Mutating a minibinder against a Bacillus thuringiensis diguanylate cyclase domain

The starting design is a 94-residue minibinder that lies along an edge strand of its target, a diguanylate cyclase domain-containing protein from Bacillus thuringiensis. All structures and binding effects described here are predicted by computer rather than measured in a laboratory.

Target sequence: MKQQQEEINYLAFHDTVTEIGNRIFFQQELDRSIKRVQKTQDKFGLLYIDLNRFKTINDTLGHSIGDRVLKEVAKRFRTCLSPTIPLARIGGDEFAIIVHNQTEQQLLNLCKTLFLITEEPFVVNQHSFYLSLSIGIAVYPFKTLFL

Starting design: EDKLVIDIVVIEIGDDEVEVEASPGVKLDVEAEKKGDTYDIRISDEDDSVDFTAKAGSLKAYAVRARPASSSSPSSGMLEAIKPMRPAIALLLA

Backbone model:
């Protein structure tokens, strides 16, 4: 009974392909971050990440290879993040990260780290290829007085 | 090794104005029109454009991409990097 309930809770908040957080998990973490910064002088950055040309991999090599690519991407992202930093797969090739209390330079350094760890070629079932990222950041809350 | 260069576009969406800064050599056109307490924003290059809406006074947003230092124009591909900015903003406005 407890093990079955724990498995149901796990599946409700985790992406089945990559095992990182899913969209529901991420929305919950985002709501918590918004409430936290409303009670404090904190701020956070939301990083939204697309895998460029991932659809081409699925179309060319099939969804089984695509899923293994997503697993490898998630592993690489997890490697460079503290375990407490929310990391989720929001959709097919879309990932999101929340980081608190970062300067602009720290956010850009995180982006650089993410770019660098994905520069290594992806090797899946003897296929070797490269991916690139596009990253959007929104900083919340934004107020001119803290600039 | 070939060094990565990080190009950025920064958008500050203030109460009364939208300010845009971009990395050297990035050439983008930005149009912003205030409608009540929101802005309609268009960012474009020669070939394409990205449109989005944001609440006035609410956000600082960034589009970030990496290129090899040996690559061609800094503007090349920057519009593709701007596209993730839209869902980042949208998640905060929900």
């Amino acid at each position: 009974m407890k093990q079955q309930q724990e498995e149901i809770n796990y599946l409700a908040f985790h992406d089945t392909v990559t095992e990182i957080g899913n969209r529901i998990f991420f929305q919950q973490e985002l709501d918590r971050s918004i409430k936290r910064v409303q009670k404090t002088q904190d701020k956070f950055g939301l990083l939204y990440i697309d895998l460029n040309r991932f659809k081409t991999i699925n179309d060319t090599l099939g969804h089984s290879i695509g899923d293994r690519v997503l697993k490898e991407v998630a592993k690489r992202f997890r490697t460079c993040l503290s375990p407490t930093i929310p990391l989720a797969r929001i959709g097919g090739d879309e990932f999101a990260i929340i980081v608190h209390n970062q300067t602009e330079q720290q956010l850009l350094n995180l982006c650089k780290t993410l770019f660098l760890i994905t520069e290594e070629p992806f090797v899946v079932n003897q296929h070797s290829f490269y991916l690139s990222l596009s990253i959007g950041i929104a900083v919340y809350p934004f107020k001119t007085l803290f600039l | 090794e070939d060094k990565l260069v990080i190009d950025i576009v920064v958008i500050e969406i203030g109460d009364d104005e939208v300010e845009v800064e971009a990395s050297p050599g990035v050439k983008l056109d930005v149009e912003a029109e205030k409608k009540g307490d929101t802005y309609d924003i268009r960012i474009s290059d020669e070939d394409d454009s990205v449109d989005f809406t944001a609440k006035a006074g609410s956000l600082k947003a960034y589009a970030v991409r990496a290129r090899p230092a040996s690559s061609s124009s800094p503007s090349s591909g920057m519009l593709e990097a701007i596209k993730p900015m839209r869902p980042a903003i949208a998640l905060l406005l929900a």

Binder K60, Y62 and V64, on strand 6, form backbone hydrogen bonds with target V139, I137 and I135, and K60 also makes a salt bridge with target E104. On one side of this pairing, binder strand 1 lays L4, I6 and I8 against the target helix bearing L108, K112 and F115. On the other, the binder's helix sets P84, P87, L91 and L92 against the target's sheet around L46 and Y48. Mutations always refer to the binder.

The first variant is E12V/A63E/A88M. Binder E12 rests on target F142, A63 grazes target I135, and A88 sits lightly over target L46, Y48 and A138. Once these mutations are made, the predicted interaction is undermined. V12 still meets F142, E63 makes little contact and M88 reaches A138, while binder P84 and L92 lose target D50 and Y140, respectively. The methionine may displace the binder's helix, or the glutamate may be poorly hydrated, but the effects cannot be separated.

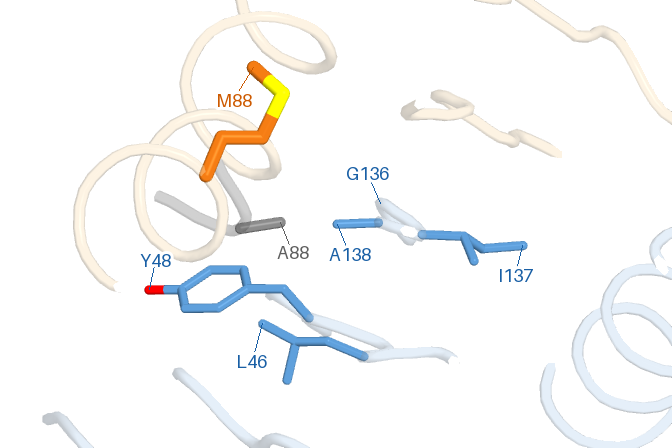
A88M near target L46, Y48 and A138, with the old side chain gray, the new one orange and target residues blue. The close-ups each come from a single predicted structure, whose polar contacts are dashed; the text counts only contacts that most of the models share.

In L59Q/A81F/A88Y, all the original residues make only glancing contact: L59 with target A138, V139 and F142, A81 with S134 and I135, and A88 with L46, Y48 and A138. If tested, this variant should come out far behind the starting design. It cannot be placed reliably on the target, so there are no new contacts to read. Exchanging alanines for aromatic rings could overcrowd the helix face, though losing the leucine may also matter.

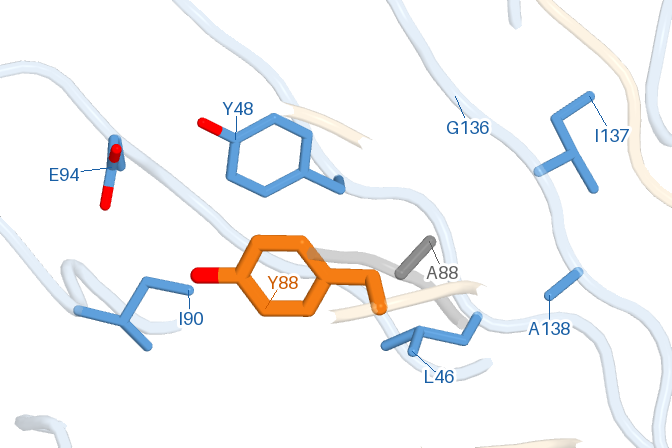
A88Y with target L46, Y48, I90 and A138.

P84A replaces a helix proline that lies against target Y48, D50 and S134. The modelled interaction gains strength over the starting design, and this variant becomes the best design so far. A84 touches S134 and I135, a shift toward the target's edge strand. Alanine restores the backbone NH that proline lacks, so a more regular, better seated helix is a plausible explanation.

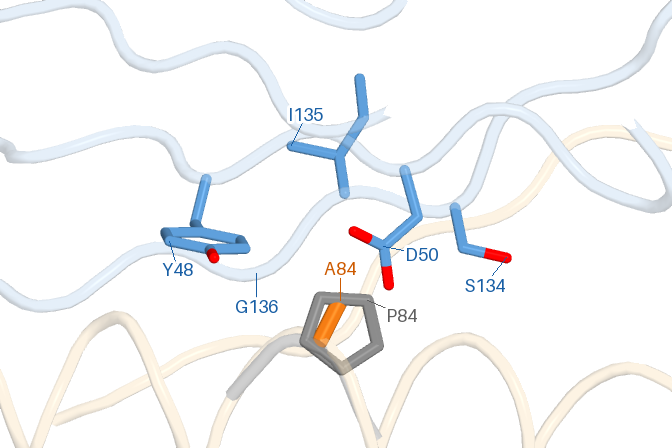
P84A beside target Y48, D50, S134 and I135.

I6T changes a strand 1 residue that, in the best design so far, leans on target F115. As a result of I6T, predicted affinity holds, and isoleucine stays. T6 contacts target K112 instead. Both side chains branch at the beta carbon and suit a strand, which may be why the smaller, more polar one is tolerated.

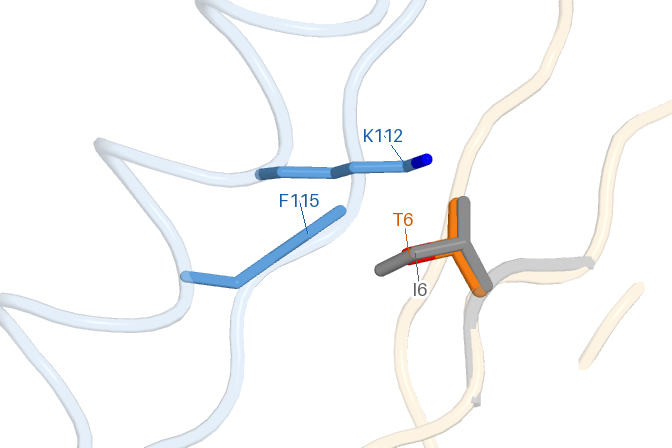
I6T with target K112 and F115.

I6W puts tryptophan in place of the same isoleucine next to target F115. The short version: binding is predicted to be much worse. W6 touches both K112 and F115, but binder L4 loses its hold on F115. Since isoleucine and threonine both fit, the probable problem is size, with the indole ring disturbing the packing around it.

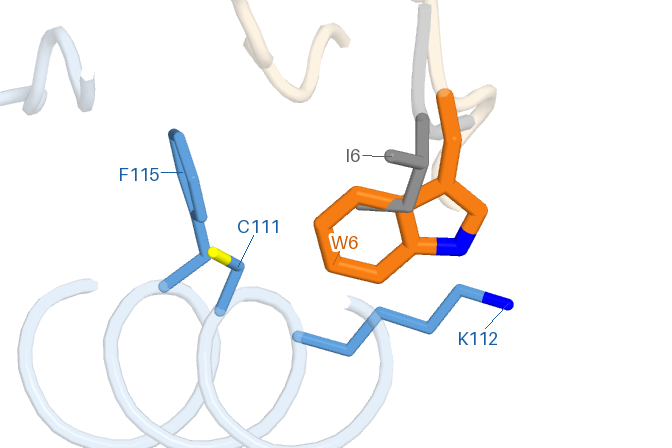
I6W among target C111, K112 and F115.

K60R alters the lysine that forms a salt bridge with target E104 and backbone hydrogen bonding with V139. The mutation is predicted to be neutral for binding and is not kept. R60 reproduces both interactions, suggesting that either long, positive side chain can serve the glutamate.

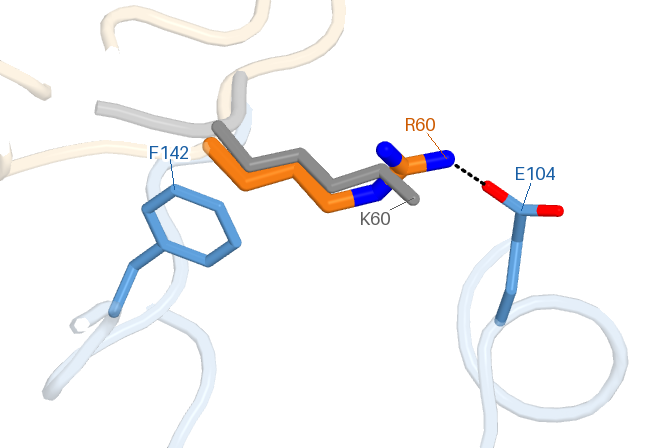
K60R with target E104 and F142.

S58E changes a loop serine resting against target F142. Once it is made, the computed interaction is preserved as in the best design so far, which remains unchanged. E58 rests on the same ring and gains no charged partner, so the added carboxylate appears to bring little.

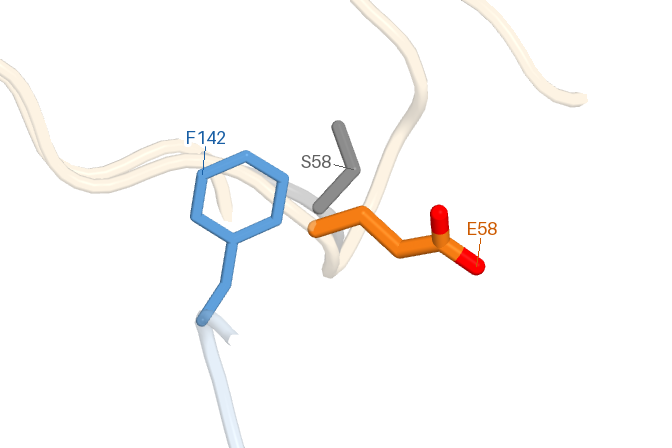
S58E next to target F142.

A61P falls in the middle of the pairing strand, where alanine just brushes target I137 and A138. If tested, it should come out behind the best design so far. P61 is equally distant from those residues, and new contacts from binder A88 to target L46 and from binder L92 to target L30 do not make up the difference. The contacts leave the loss unexplained, but proline's constrained backbone and missing NH generally suit a strand poorly.

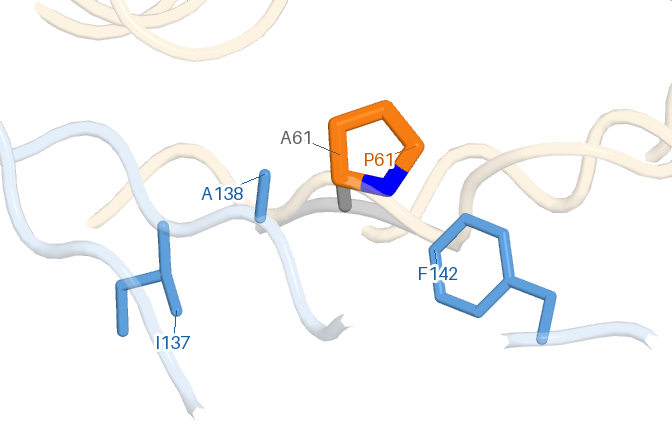
A61P near target I137, A138 and F142.

R65K/L91Y/L93D spans strand and helix. Binder R65 is only marginally in contact with target F115, L91 covers target L46 and Y48, and L93 lies on target F142. This variant's interaction is predicted to gain strength, making it the best design so far. K65 hydrogen bonds to target N52, S134 and the backbone of L133. Y91 spreads over target F26, L30 and Y48 and hydrogen bonds to R23, while D93 has no lasting contact. Binder A88 also settles onto L46. The lysine's polar network and the ring's broad hydrophobic contact are both reasonable sources of the gain, but no mutation can be credited alone.

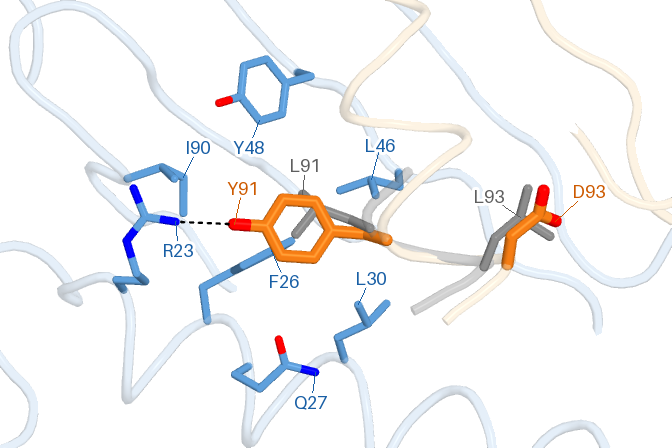
L91Y and L93D, with target R23, F26, L30, L46 and Y48.

G57F replaces a loop glycine at the fringe of target F142. As a result, affinity is expected to decrease. Despite its size, F57 hardly reaches F142 either. The loop may need glycine's flexibility or small size, and the ring finds no packing to repay their loss.

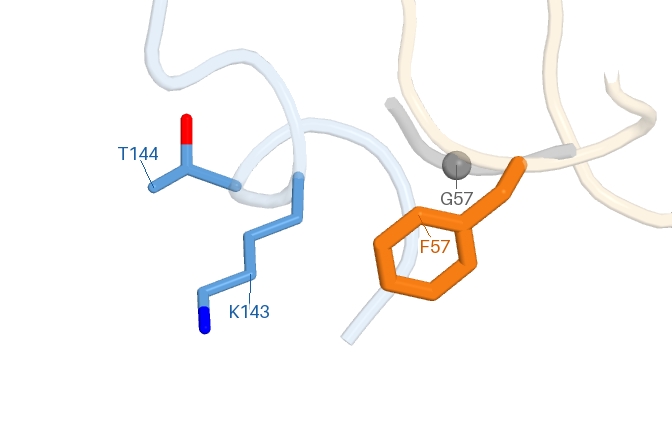
G57F near target K143 and T144.

In L59I/A66F/E80H, binder L59 skims target A138, V139 and F142, A66 sits against target F115, and E80 hydrogen bonds to target N52. The short version for this set: binding is predicted to be far weaker. I59 remains peripheral, H80 switches to target D50, and F66 presses on C111, K112 and F115. Meanwhile binder L4, I6 and V64 lose target E119, K112 and C111, respectively. This looks like a ring wedging into an occupied space, although A66F is not tested alone.

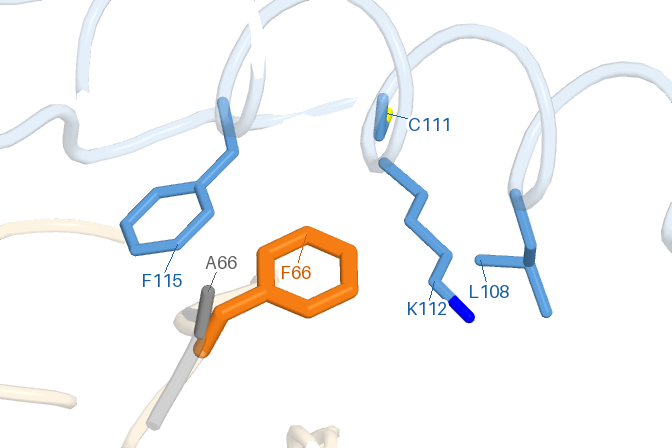
A66F against target L108, C111, K112 and F115.

E12Y/E80Q/A88R changes the binder residues that touch target F142, hydrogen bond to N52 and rest on L46, respectively. The combination is predicted to be strongly unfavorable. Y12 stays on F142, Q80 loses consistent contact, and R88 lies over L46 and Y48. Binder K65 loses its bond to the target L133 backbone, binder P87 leaves Y48, and binder Y91 trades target R23 for Q27. Changes this widespread suggest that the binder's helix has been pushed out of position.

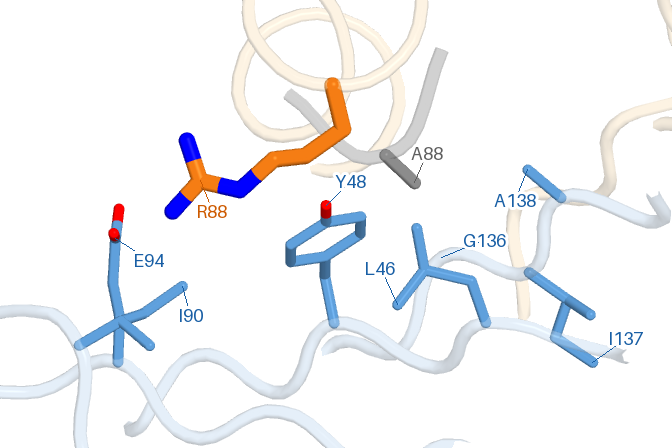
A88R, from the combined variant, with target L46, Y48, I90 and E94.

A88R alone replaces just the alanine over target L46. Once it is made, the modelled interaction is undermined, though less severely than in the combination. R88 again covers L46 and Y48, binder P87 again leaves Y48, and binder K65 loses its bonds to target N52 and L133. A long, charged side chain seems ill suited to this snug hydrophobic spot. The previous variant's larger loss implies a further cost from E12Y, E80Q or both.

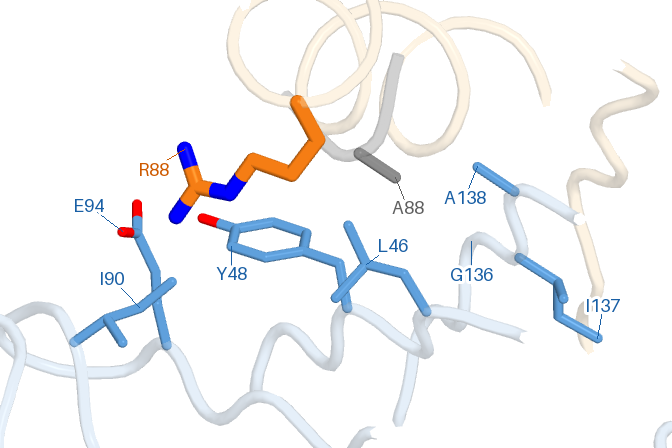
A88R alone, with target L46, Y48, I90 and E94.

In E1I/L4I/G57S, binder E1 and G57 only graze target L116 and F142, respectively, while L4 packs against target F115, L116 and E119. If tested, this variant should come out level with the best design so far, so it is set aside. I1 and S57 make no persistent contact. I4 keeps the leucine's partners and adds target K112, while binder K65 packs less against target S134. The aliphatic swap appears conservative, and position 57 seems to accept a small residue other than glycine.

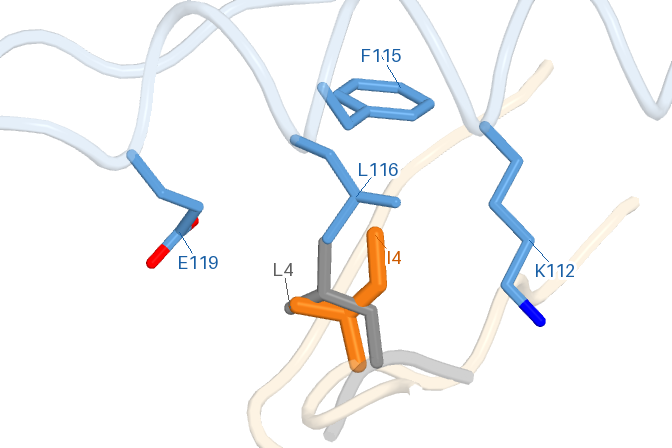
L4I with target K112, F115, L116 and E119.

Y91F removes the hydroxyl from the tyrosine that hydrogen bonds to target R23 and covers F26, L30 and Y48. The predicted interaction keeps its strength, and tyrosine is retained. F91 gives up the hydrogen bond but keeps the packing and extends it to target L46 and I90, as binder A88 loses L46. The ring probably matters more here than the hydroxyl.

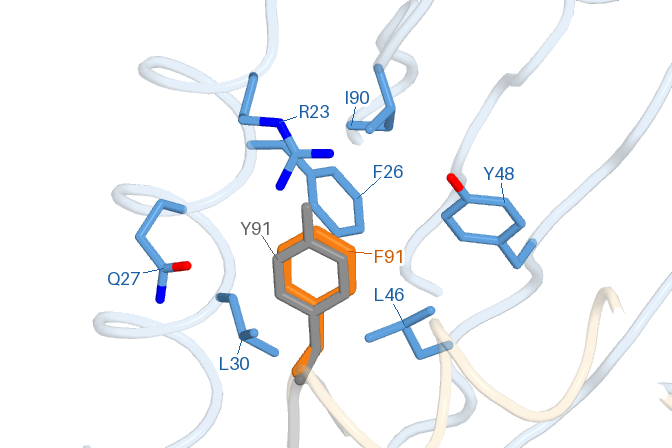
Y91F among target R23, F26, L30, L46, Y48 and I90.

P87K replaces a helix proline lying against target Y48. As a result, predicted affinity increases, and the mutation joins the best design so far. K87 still packs against Y48, now hydrogen bonds to it, and forms a salt bridge with target E94. Contacts around target F142 also rearrange, with binder L59 moving in as E12 and K60 move off. Lysine likely suits the site because its carbon chain can cover the ring while its charged tip reaches the acid, and removing proline may also help the helix.

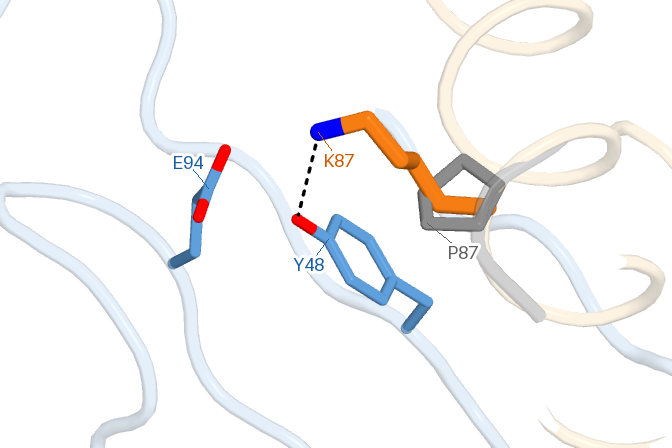
P87K with target Y48 and E94.

I8F changes the strand 1 isoleucine touching target L108. The short version: no change in binding is expected, so isoleucine remains. F8 touches the same leucine, while binder K60 regains target F142 and binder L92 loses target L30 and F142. There seems to be room for a ring but no additional surface for it to cover.

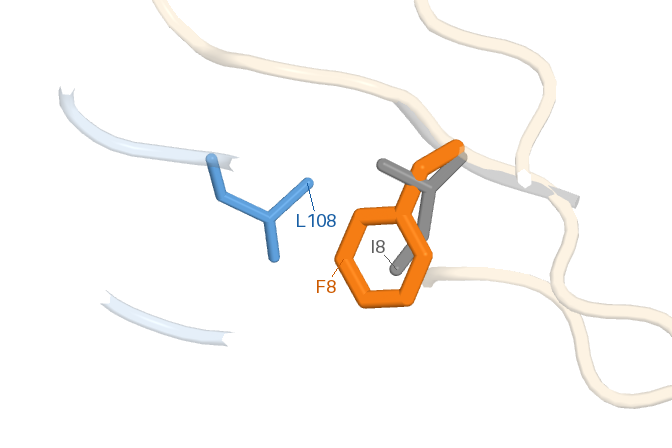
I8F beside target L108.

The best design overall carries R65K/P84A/P87K/L91Y/L93D. It is predicted to bind far better than the starting design, and its interface is modelled with confidence.

Final design: EDKLVIDIVVIEIGDDEVEVEASPGVKLDVEAEKKGDTYDIRISDEDDSVDFTAKAGSLKAYAVKARPASSSSPSSGMLEAIKAMRKAIAYLDA

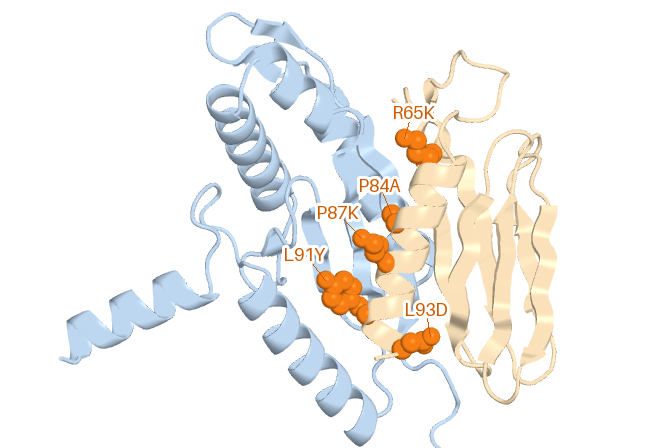
The final complex, with the target pale blue, the binder pale orange and side chains that differ from the start shown as orange spheres.

For this target, the predictions favor a binder that pairs backbone to backbone with target I135, I137 and V139 and covers the surfaces on both sides. Along binder strand 6, they favor lysine or arginine at 60 and tyrosine at 62 facing target E104, valine at 64 against C111 and F115, and lysine at 65 near N52 and S134. Against the target helix, compact side chains suit binder positions 4, 6 and 66, while 8 accepts isoleucine or phenylalanine.

On the binder's helix, the favored pattern is alanine at 84 and 88, lysine at 87 for target Y48 and E94, an aromatic ring at 91 over F26, L30 and Y48, and leucine at 92 against F44, L46 and A138. The predictions argue against proline at binder positions 61, 84 and 87, and against bulk at 6, 57, 88 and probably 66, where a larger side chain tends to find nothing to touch or to disrupt its neighbors' contacts.